Side-chain requirements of a nanobody directed at a protein adenylyltransferase

A helical tyrosine was the most distinctive residue of the site, its ring met by nonpolar side chains from all three complementarity-determining regions (CDRs) of the starting binder. It belonged to the target, a protein adenylyltransferase from Methanomicrobiales, and the binder was a nanobody (VHH) of 113 residues. Nothing reported here was measured: every structure and every effect on binding is a prediction.

Target sequence: MVSIAVTTIIRKGRGGEDLRRLEEHLTILRESFGVRRIGIFGSVARGEETPASDIDILVEFARGRATFQNFMSLIAYLEDLFGRKVDVVTTGGIDPYLRPYTLREVIWCEA

Starting nanobody: QVQLQESGGGLVQPGGSLRLSCAASGTTVSTSAMGWYRQAPGKERELVASIPPLDNIHYAESVEGRFTISRDNVKNTLYLQMNSLKPEDTAMYYCRDIIKDSWGQGTQVTVSS

Folding the sequences together gives this model.
Amino acid sequence: MVSIAVTTIIRKGRGGEDLRRLEEHLTILRESFGVRRIGIFGSVARGEETPASDIDILVEFARGRATFQNFMSLIAYLEDLFGRKVDVVTTGGIDPYLRPYTLREVIWCEA
Amino acid sequence: QVQLQESGGGLVQPGGSLRLSCAASGTTVSTSAMGWYRQAPGKERELVASIPPLDNIHYAESVEGRFTISRDNVKNTLYLQMNSLKPEDTAMYYCRDIIKDSWGQGTQVTVSS
């Protein structure tokens, strides 16, 4: 679980820029990609990212939008948006062993 | 610098058709996430159609089945074919490079009986 103080620090650092960039695109993500929720986890959420770090994205799609084409299109979109590699995981696709840890650290974009 | 120039708008009767064009420079239409938006008087700008990477095309519910987004890689141009036009389609139509957040100046479409 990420505390309020840690979340505030992350939002002001490099990870905060990634989150803000993602939040600026929430409307298109919802409308064109059918995204219900999207957030950042992994090294970016922990404040441990480097310029070379992949961005770990957690996404929840609306019903019927979790298709292979939509998923691959979203990856391509986000890689263009961030200018670096992203790893996208759906909420239904989280490794069950890692699920509690992933959900504990994820920082969801706020509308 | 991205420059987008829309054309093809005009006055048309209900049930008519129009084809909008968006000539682009400073971006590659074939690989960029591109979209058509519209703004009717007194309303917010809304997405009409988008063509994200890998041609994962999406239409607003109000235009699905009537409008078709496409692109010509040789001319670096985005298109919107609008068929079965209705008065509620009346708006200023804008082309957008979504990631670069670049907009054209718009082309007016007016559908009146």

Residues are numbered sequentially along each chain, without an antibody numbering scheme. In the starting model, that tyrosine, Tyr77, was contacted by the nanobody's Ala33 in CDR1, Pro53 in CDR2, and Ile98 and Ile99 in CDR3. CDR2 also ran across the target's Glu31, Ser32 and Phe33 and along the helix bearing Gln69, Asn70, Met72 and Ser73, forming hydrogen bonds in both regions. Each step introduced one or more substitutions into the parent, meaning the best nanobody up to that point, and was judged against it.

The first step, Ser50→Arg in CDR2, was expected to reduce affinity sharply. The small hydroxyl side chain of Ser50 had formed a hydrogen bond with the target's Ser32, whereas the variant could not be placed on the target with confidence. A serine-to-serine bond requires a close approach, which probably left no room for a long, charged arginine. The starting design remained the parent.

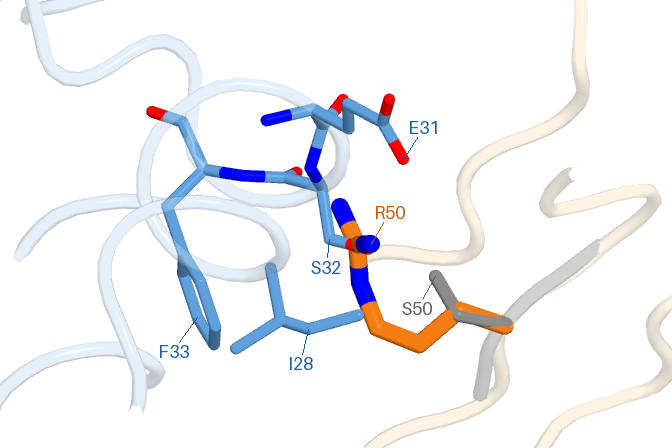
Ser50→Arg laid onto the parent's pose near target Glu31, Ser32 and Phe33, with the old side chain in gray, the new one in orange and target residues in blue. Throughout, dashed lines are the polar contacts of just the one model drawn; the discussion ignores those that don't recur across predictions.

Asn56→Gly, also in CDR2, ranked far lower and was discarded. The asparagine had rested against the target's Gln69 and Ser73 while hydrogen bonding to Asn70 and Ser73, a role suited to an amide that can both donate and accept. Glycine offers no such group and loosens the backbone, and either effect may explain why no reliable complex emerged.

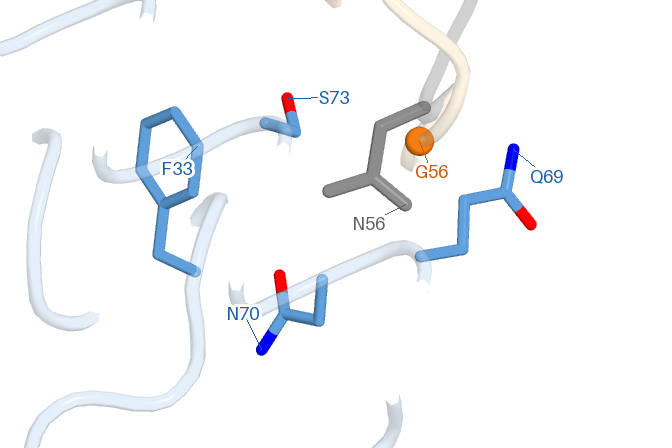
Asn56→Gly superimposed on the parent's pose beside target Gln69, Asn70 and Ser73.

With Ile98→Gly in CDR3, the nanobody was less likely to bind, by the model, and the parent was retained. Isoleucine had covered the target's Ile28 and Tyr77, while glycine made only a backbone hydrogen bond to Tyr77. Framework residues Tyr37 and Leu47 gained contact with target Glu31, but His58 lost its hydrogen bond to the Glu31 backbone and its contact with Ser32, and Ile99 parted from target Leu81. Removing the nonpolar side chain seemed to shift the whole interface.

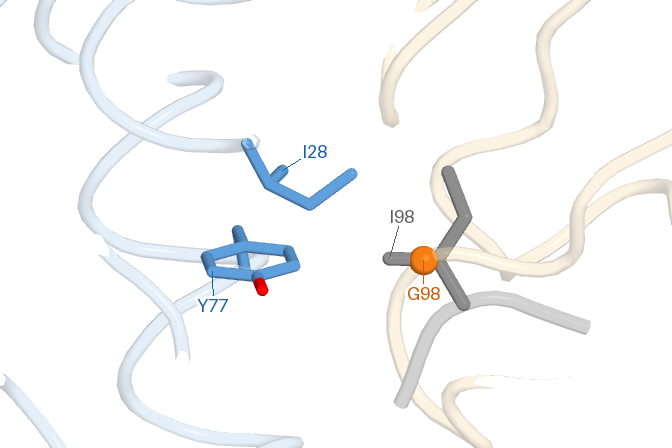
Ile98→Gly shown with target Ile28 and Tyr77.

At the next CDR3 position, Ile99→Glu ranked far below the parent and was not kept. Ile99 had lain against the target's Tyr77, Asp80 and Leu81, and the variant had no dependable binding mode. A glutamate here would bring a carboxylate onto a largely nonpolar patch and close to the like charge of Asp80, a plausible double penalty.

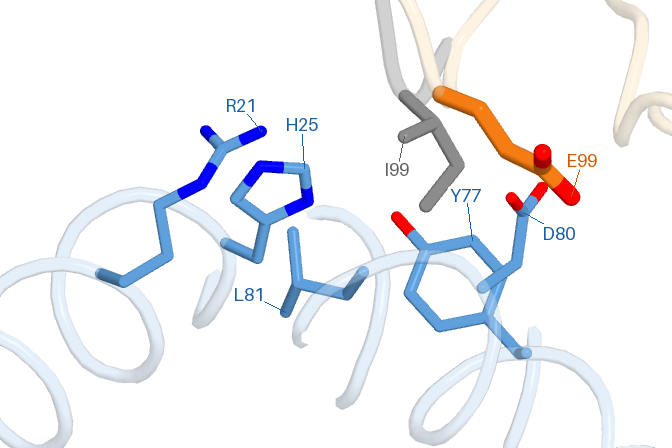
Ile99→Glu placed on the parent's pose near target Tyr77, Asp80 and Leu81.

Pro52→Ile in CDR2 made binding much less likely, by the model, and was also dropped. The proline ring had contacted the target's Phe33, but the model found no convincing position for the variant. Since isoleucine is nonpolar too, the contacts offered little explanation. Its branching next to the backbone may have fitted this part of the loop poorly.

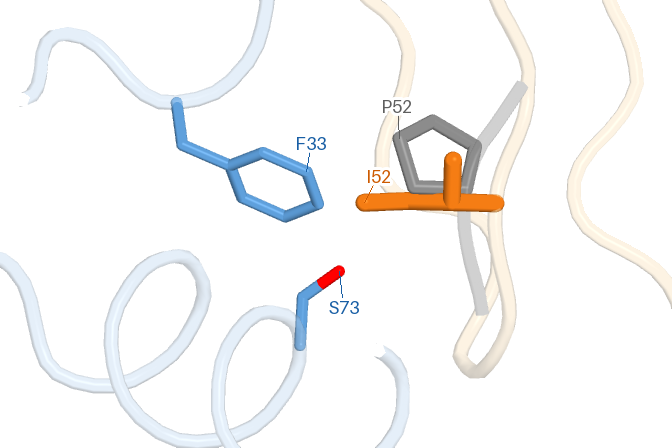
Pro52→Ile overlaid on the parent's pose with target Phe33 and Ser73.

The combination Ser50→Asp/Asn56→Leu/Ile98→Thr was expected to reduce affinity greatly, so the parent stood. It put a charge on the partner of target Ser32, removed the amide that bonded to target Asn70 and Ser73, and set a smaller, more polar residue against target Ile28 and Tyr77. No trustworthy complex was obtained, and the loss could not be assigned to any single substitution.

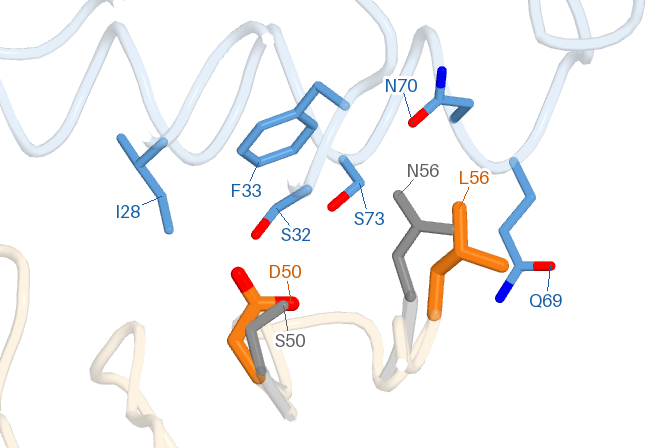
Asn56→Leu and Ser50→Asp laid onto the parent's pose near target Ser32, Gln69, Asn70 and Ser73.

His58→Gln in CDR2 ranked much lower and was rejected. The histidine had hydrogen bonded to the backbone of target Glu31 and lain against Glu31 and Ser32. Glutamine can also donate a hydrogen bond, yet the variant's placement was uncertain, suggesting that the flat, rigid shape of the imidazole mattered as well as its polarity.

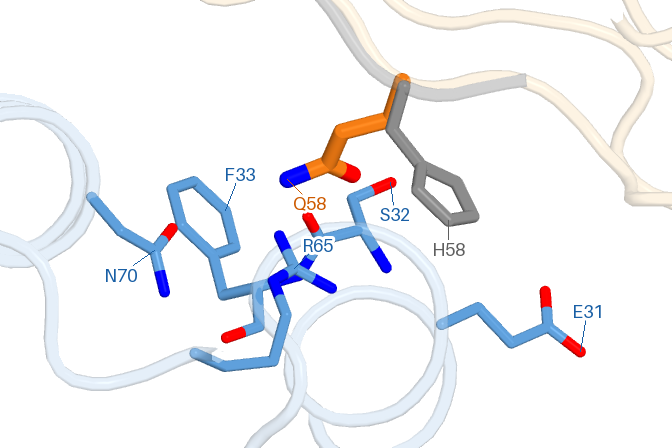
His58→Gln superimposed on the parent's pose beside target Glu31, Ser32 and Arg65.

Ile98→Leu was expected to enhance affinity, and this variant became the parent. Leucine kept the contact with target Ile28 but gave up that with Tyr77, while framework Leu47 came to rest against target Glu31. The two isomers differ in where they branch, so the gain probably reflected shape. Read alongside the glycine result, it suggested that Ile28 favored a substantial aliphatic partner.

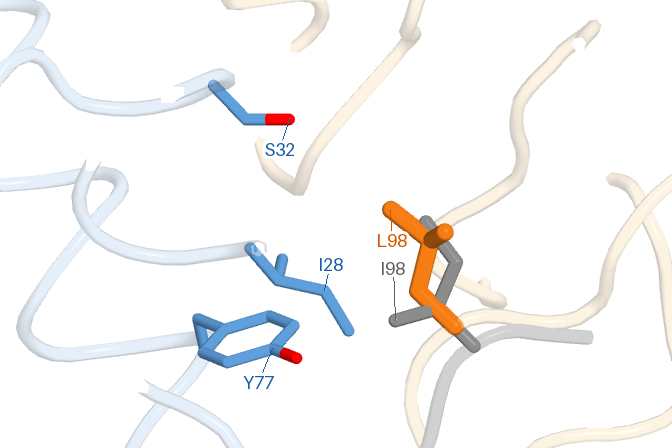
Ile98→Leu shown with target Ile28, Ser32 and Tyr77.

Leu54→Pro in CDR2 left the nanobody far less likely to bind, by the model, and was not carried forward. In the new parent, Leu54 touched the target's Met72 with its side chain and hydrogen bonded to Gln69 through its backbone. The variant did not settle into a credible complex. Proline has a shorter reach and restricts the backbone, and directly after Pro53 it may have distorted the loop.

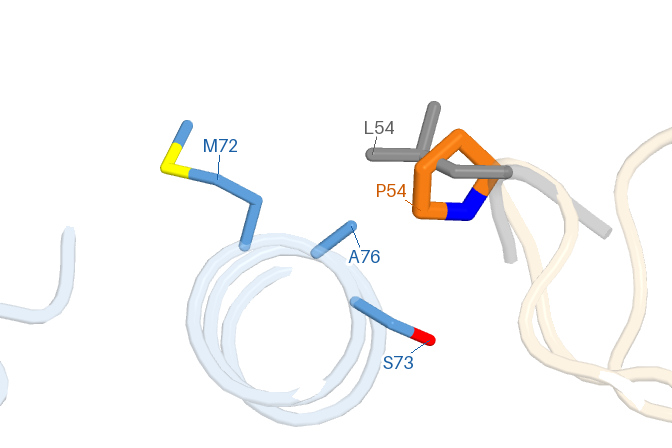
Leu54→Pro placed on the parent's pose near target Met72, Ser73 and Ala76.

Leu54→Phe likewise ranked far lower, leaving the parent unchanged. Phenylalanine preserved the nonpolar character that suited target Met72, yet no well-defined binding mode replaced the leucine's contacts. Hydrophobicity alone therefore appeared insufficient, and a broad, rigid ring may have fitted the helix surface less well than leucine did.

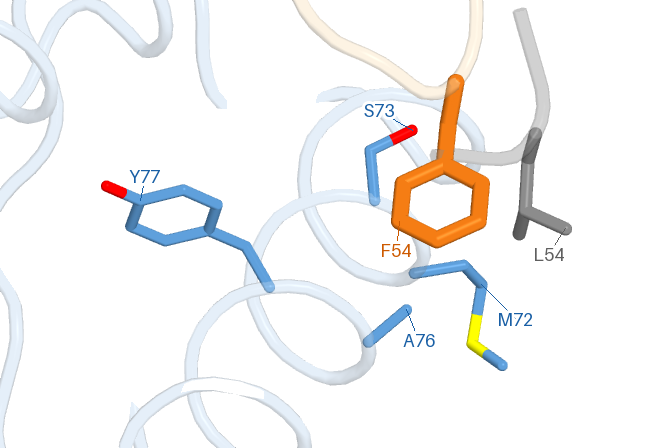
Leu54→Phe shown with target Met72, Ser73, Ala76 and Tyr77.

Arg96→Asp in CDR3 was expected to reduce affinity and was set aside. Arg96 had lain against the target's Ile28, whereas aspartate made no persistent contact, and a new backbone hydrogen bond from Leu98 to target Tyr77 did not compensate. The long arginine side chain presumably supplied cover that aspartate could not, although the reversal of charge may also have contributed.

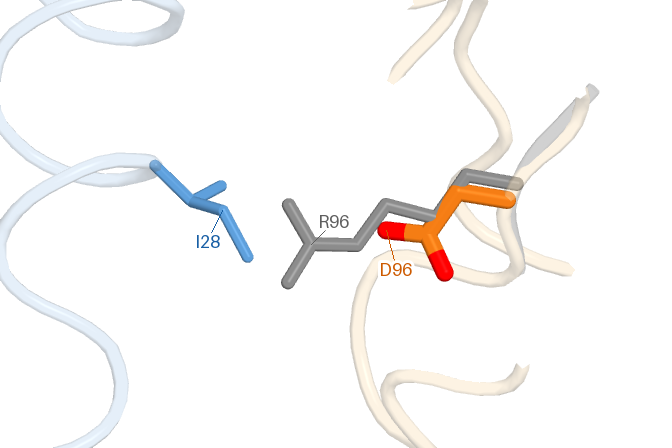
Arg96→Asp shown beside target Ile28.

Ile99→Val ranked higher and was adopted into the parent. Although one carbon smaller, valine maintained the contacts with the target's Tyr77, Asp80 and Leu81. Its backbone also formed a hydrogen bond with target His25, and the backbone of Leu98 formed one with Tyr77. The smaller side chain may have let CDR3 settle differently while keeping the patch under nonpolar cover.

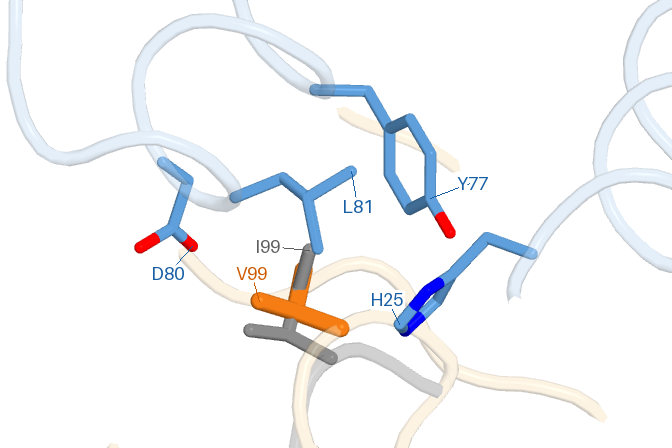
Ile99→Val shown with target His25, Tyr77, Asp80 and Leu81.

The triple substitution Ala33→Ser/Pro52→Leu/Val99→Ile was more likely to bind, by the model, and became the parent in turn. In CDR1, Ser33 touched target Tyr77 as alanine had. Leu52 reached the target's Ser32 and Tyr77 as well as Phe33, and His58 added a contact with Ser32. The restored Ile99 kept Tyr77, Asp80 and Leu81 as partners, but the CDR3 backbone bonds to His25 and Tyr77 disappeared, as did the contact of Asn56 with target Gln69.

The wider reach of Leu52 was a possible source of the gain, but no variant isolated it. The result did show that proline was dispensable at position 52 in this background, and that the CDR3 backbone bonds were not required for a higher rank.

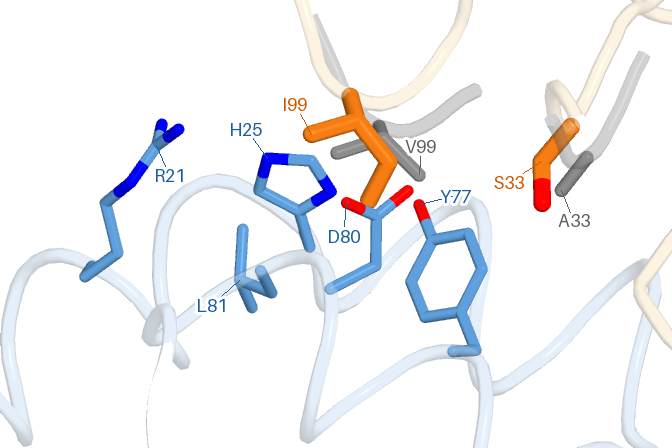
Val99→Ile and Ala33→Ser shown with target His25, Tyr77, Asp80 and Leu81.

Asp55→Glu in CDR2 ranked about level with the parent, which was kept. Both acidic residues only grazed the target's Gln69. With the charge conserved and the side chain at the margin of the interface, an extra methylene group apparently had little to act upon.

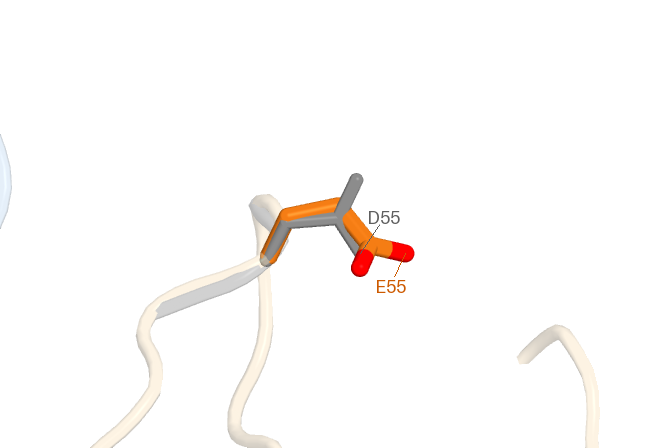
Asp55→Glu, with no target residue near enough to be drawn.

His58→Asp was expected to reduce affinity and was not retained. Aspartate still touched target Ser32 but lost the hydrogen bond to the Glu31 backbone, and the backbone bond from Leu54 to target Gln69 also disappeared. A carboxylate cannot donate to a backbone carbonyl and could be repelled by Glu31. As glutamine had fared badly too, the position seemed to prefer the imidazole itself, though the contacts did not explain why aspartate cost less.

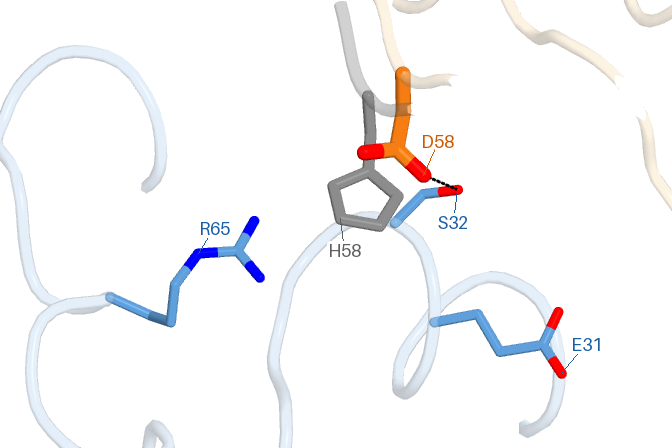
His58→Asp shown with target Glu31, Ser32 and Arg65.

Leu54→Arg ranked far lower and was discarded. The contact with target Met72 and the backbone bond to Gln69 gave way to a salt bridge with Asp80, two helical turns beyond Met72, which suggested a displaced binding mode. The ion pair did not make up for what was lost. Together with proline and phenylalanine, arginine pointed to a narrow preference for leucine's size and aliphatic character.

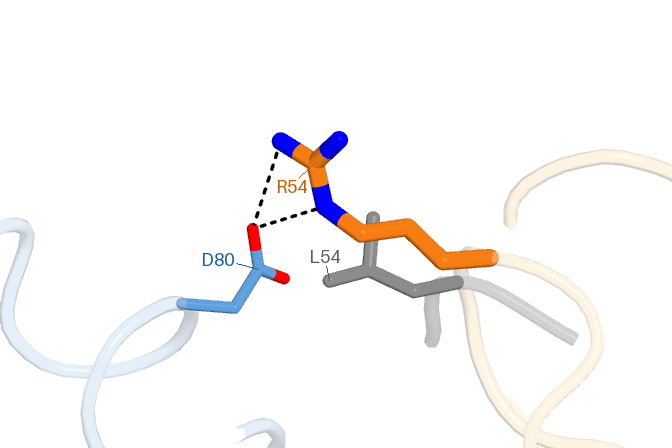
Leu54→Arg beside target Asp80, with the parent laid onto the variant's pose.

After Leu98→Arg, binding was far less likely, by the model, and the parent again stood. Leucine had contacted target Ile28, whereas the variant could not be positioned reliably. Holding a charged guanidinium group against that nonpolar surface would probably be costly, consistent with the preference for an aliphatic residue here.

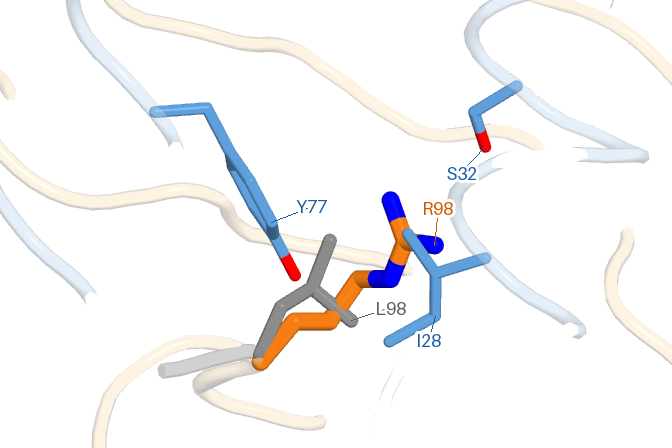
Leu98→Arg overlaid on the parent's pose near target Ile28, Ser32 and Tyr77.

Ile99→Met was expected to enhance affinity and was carried forward. Methionine met the same target residues, Tyr77, Asp80 and Leu81, and its flexible, unbranched chain may have adapted to them more easily. Elsewhere, Asn56 regained contact with target Gln69 and His58 touched and hydrogen bonded to target Arg65, while Leu54 lost its backbone bond to Gln69. Because both valine and methionine had outranked isoleucine in their respective backgrounds, fit seemed to matter more than size.

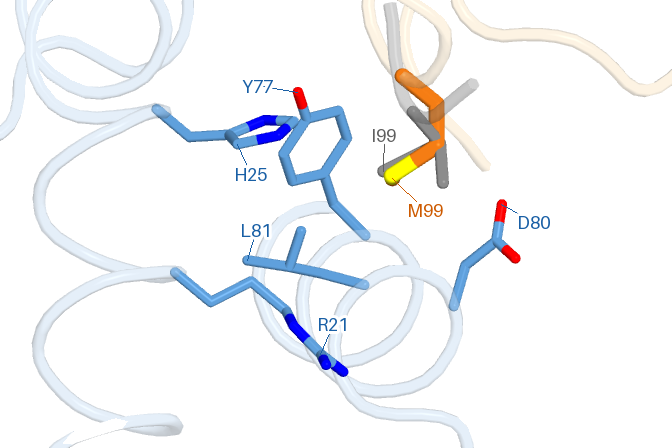
Ile99→Met shown with target Tyr77, Asp80 and Leu81.

This variant was the best design overall. It differed from the start by Ala33→Ser/Pro52→Leu/Ile98→Leu/Ile99→Met, ranked far higher, and had a confidently predicted interface.

Final nanobody: QVQLQESGGGLVQPGGSLRLSCAASGTTVSTSSMGWYRQAPGKERELVASILPLDNIHYAESVEGRFTISRDNVKNTLYLQMNSLKPEDTAMYYCRDLMKDSWGQGTQVTVSS

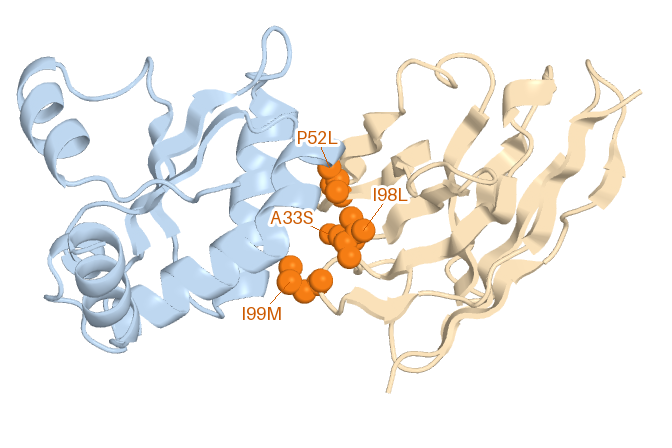
The whole final complex, with the target in pale blue, the nanobody in pale orange and the side chains that differ from the start as orange spheres.

The predictions favored a binder that laid nonpolar side chains over the target's Ile28, Phe33, Met72, Tyr77 and Leu81. At nanobody position 98, leucine was the preferred partner for Ile28, supported by Arg96. Position 99 called for an uncharged, nonpolar residue against Tyr77, Asp80 and Leu81, with methionine in the best design. Leu54 suited Met72 better than any replacement tried. Leu52 against Phe33 and Ser33 against Tyr77 were favored only as part of a combination, and Pro53, which contacted Ser73, Ala76 and Tyr77, was never varied.

Around these contacts, the predictions favored compact polar groups in CDR2: the hydroxyl of Ser50 for target Ser32, the amide of Asn56 for Asn70 and Ser73, and the imidazole of His58 for the Glu31 backbone and Arg65. Position 55 accepted either acidic residue. The changes to avoid, by the model, were arginine at 50, 54 or 98, the acidic residues tried at 58, 96 and 99, glycine at 56 or 98, and proline or phenylalanine at 54. Even the seemingly mild isoleucine at 52 and glutamine at 58 were strongly disfavored, suggesting that this site selected for side-chain shape as well as polarity.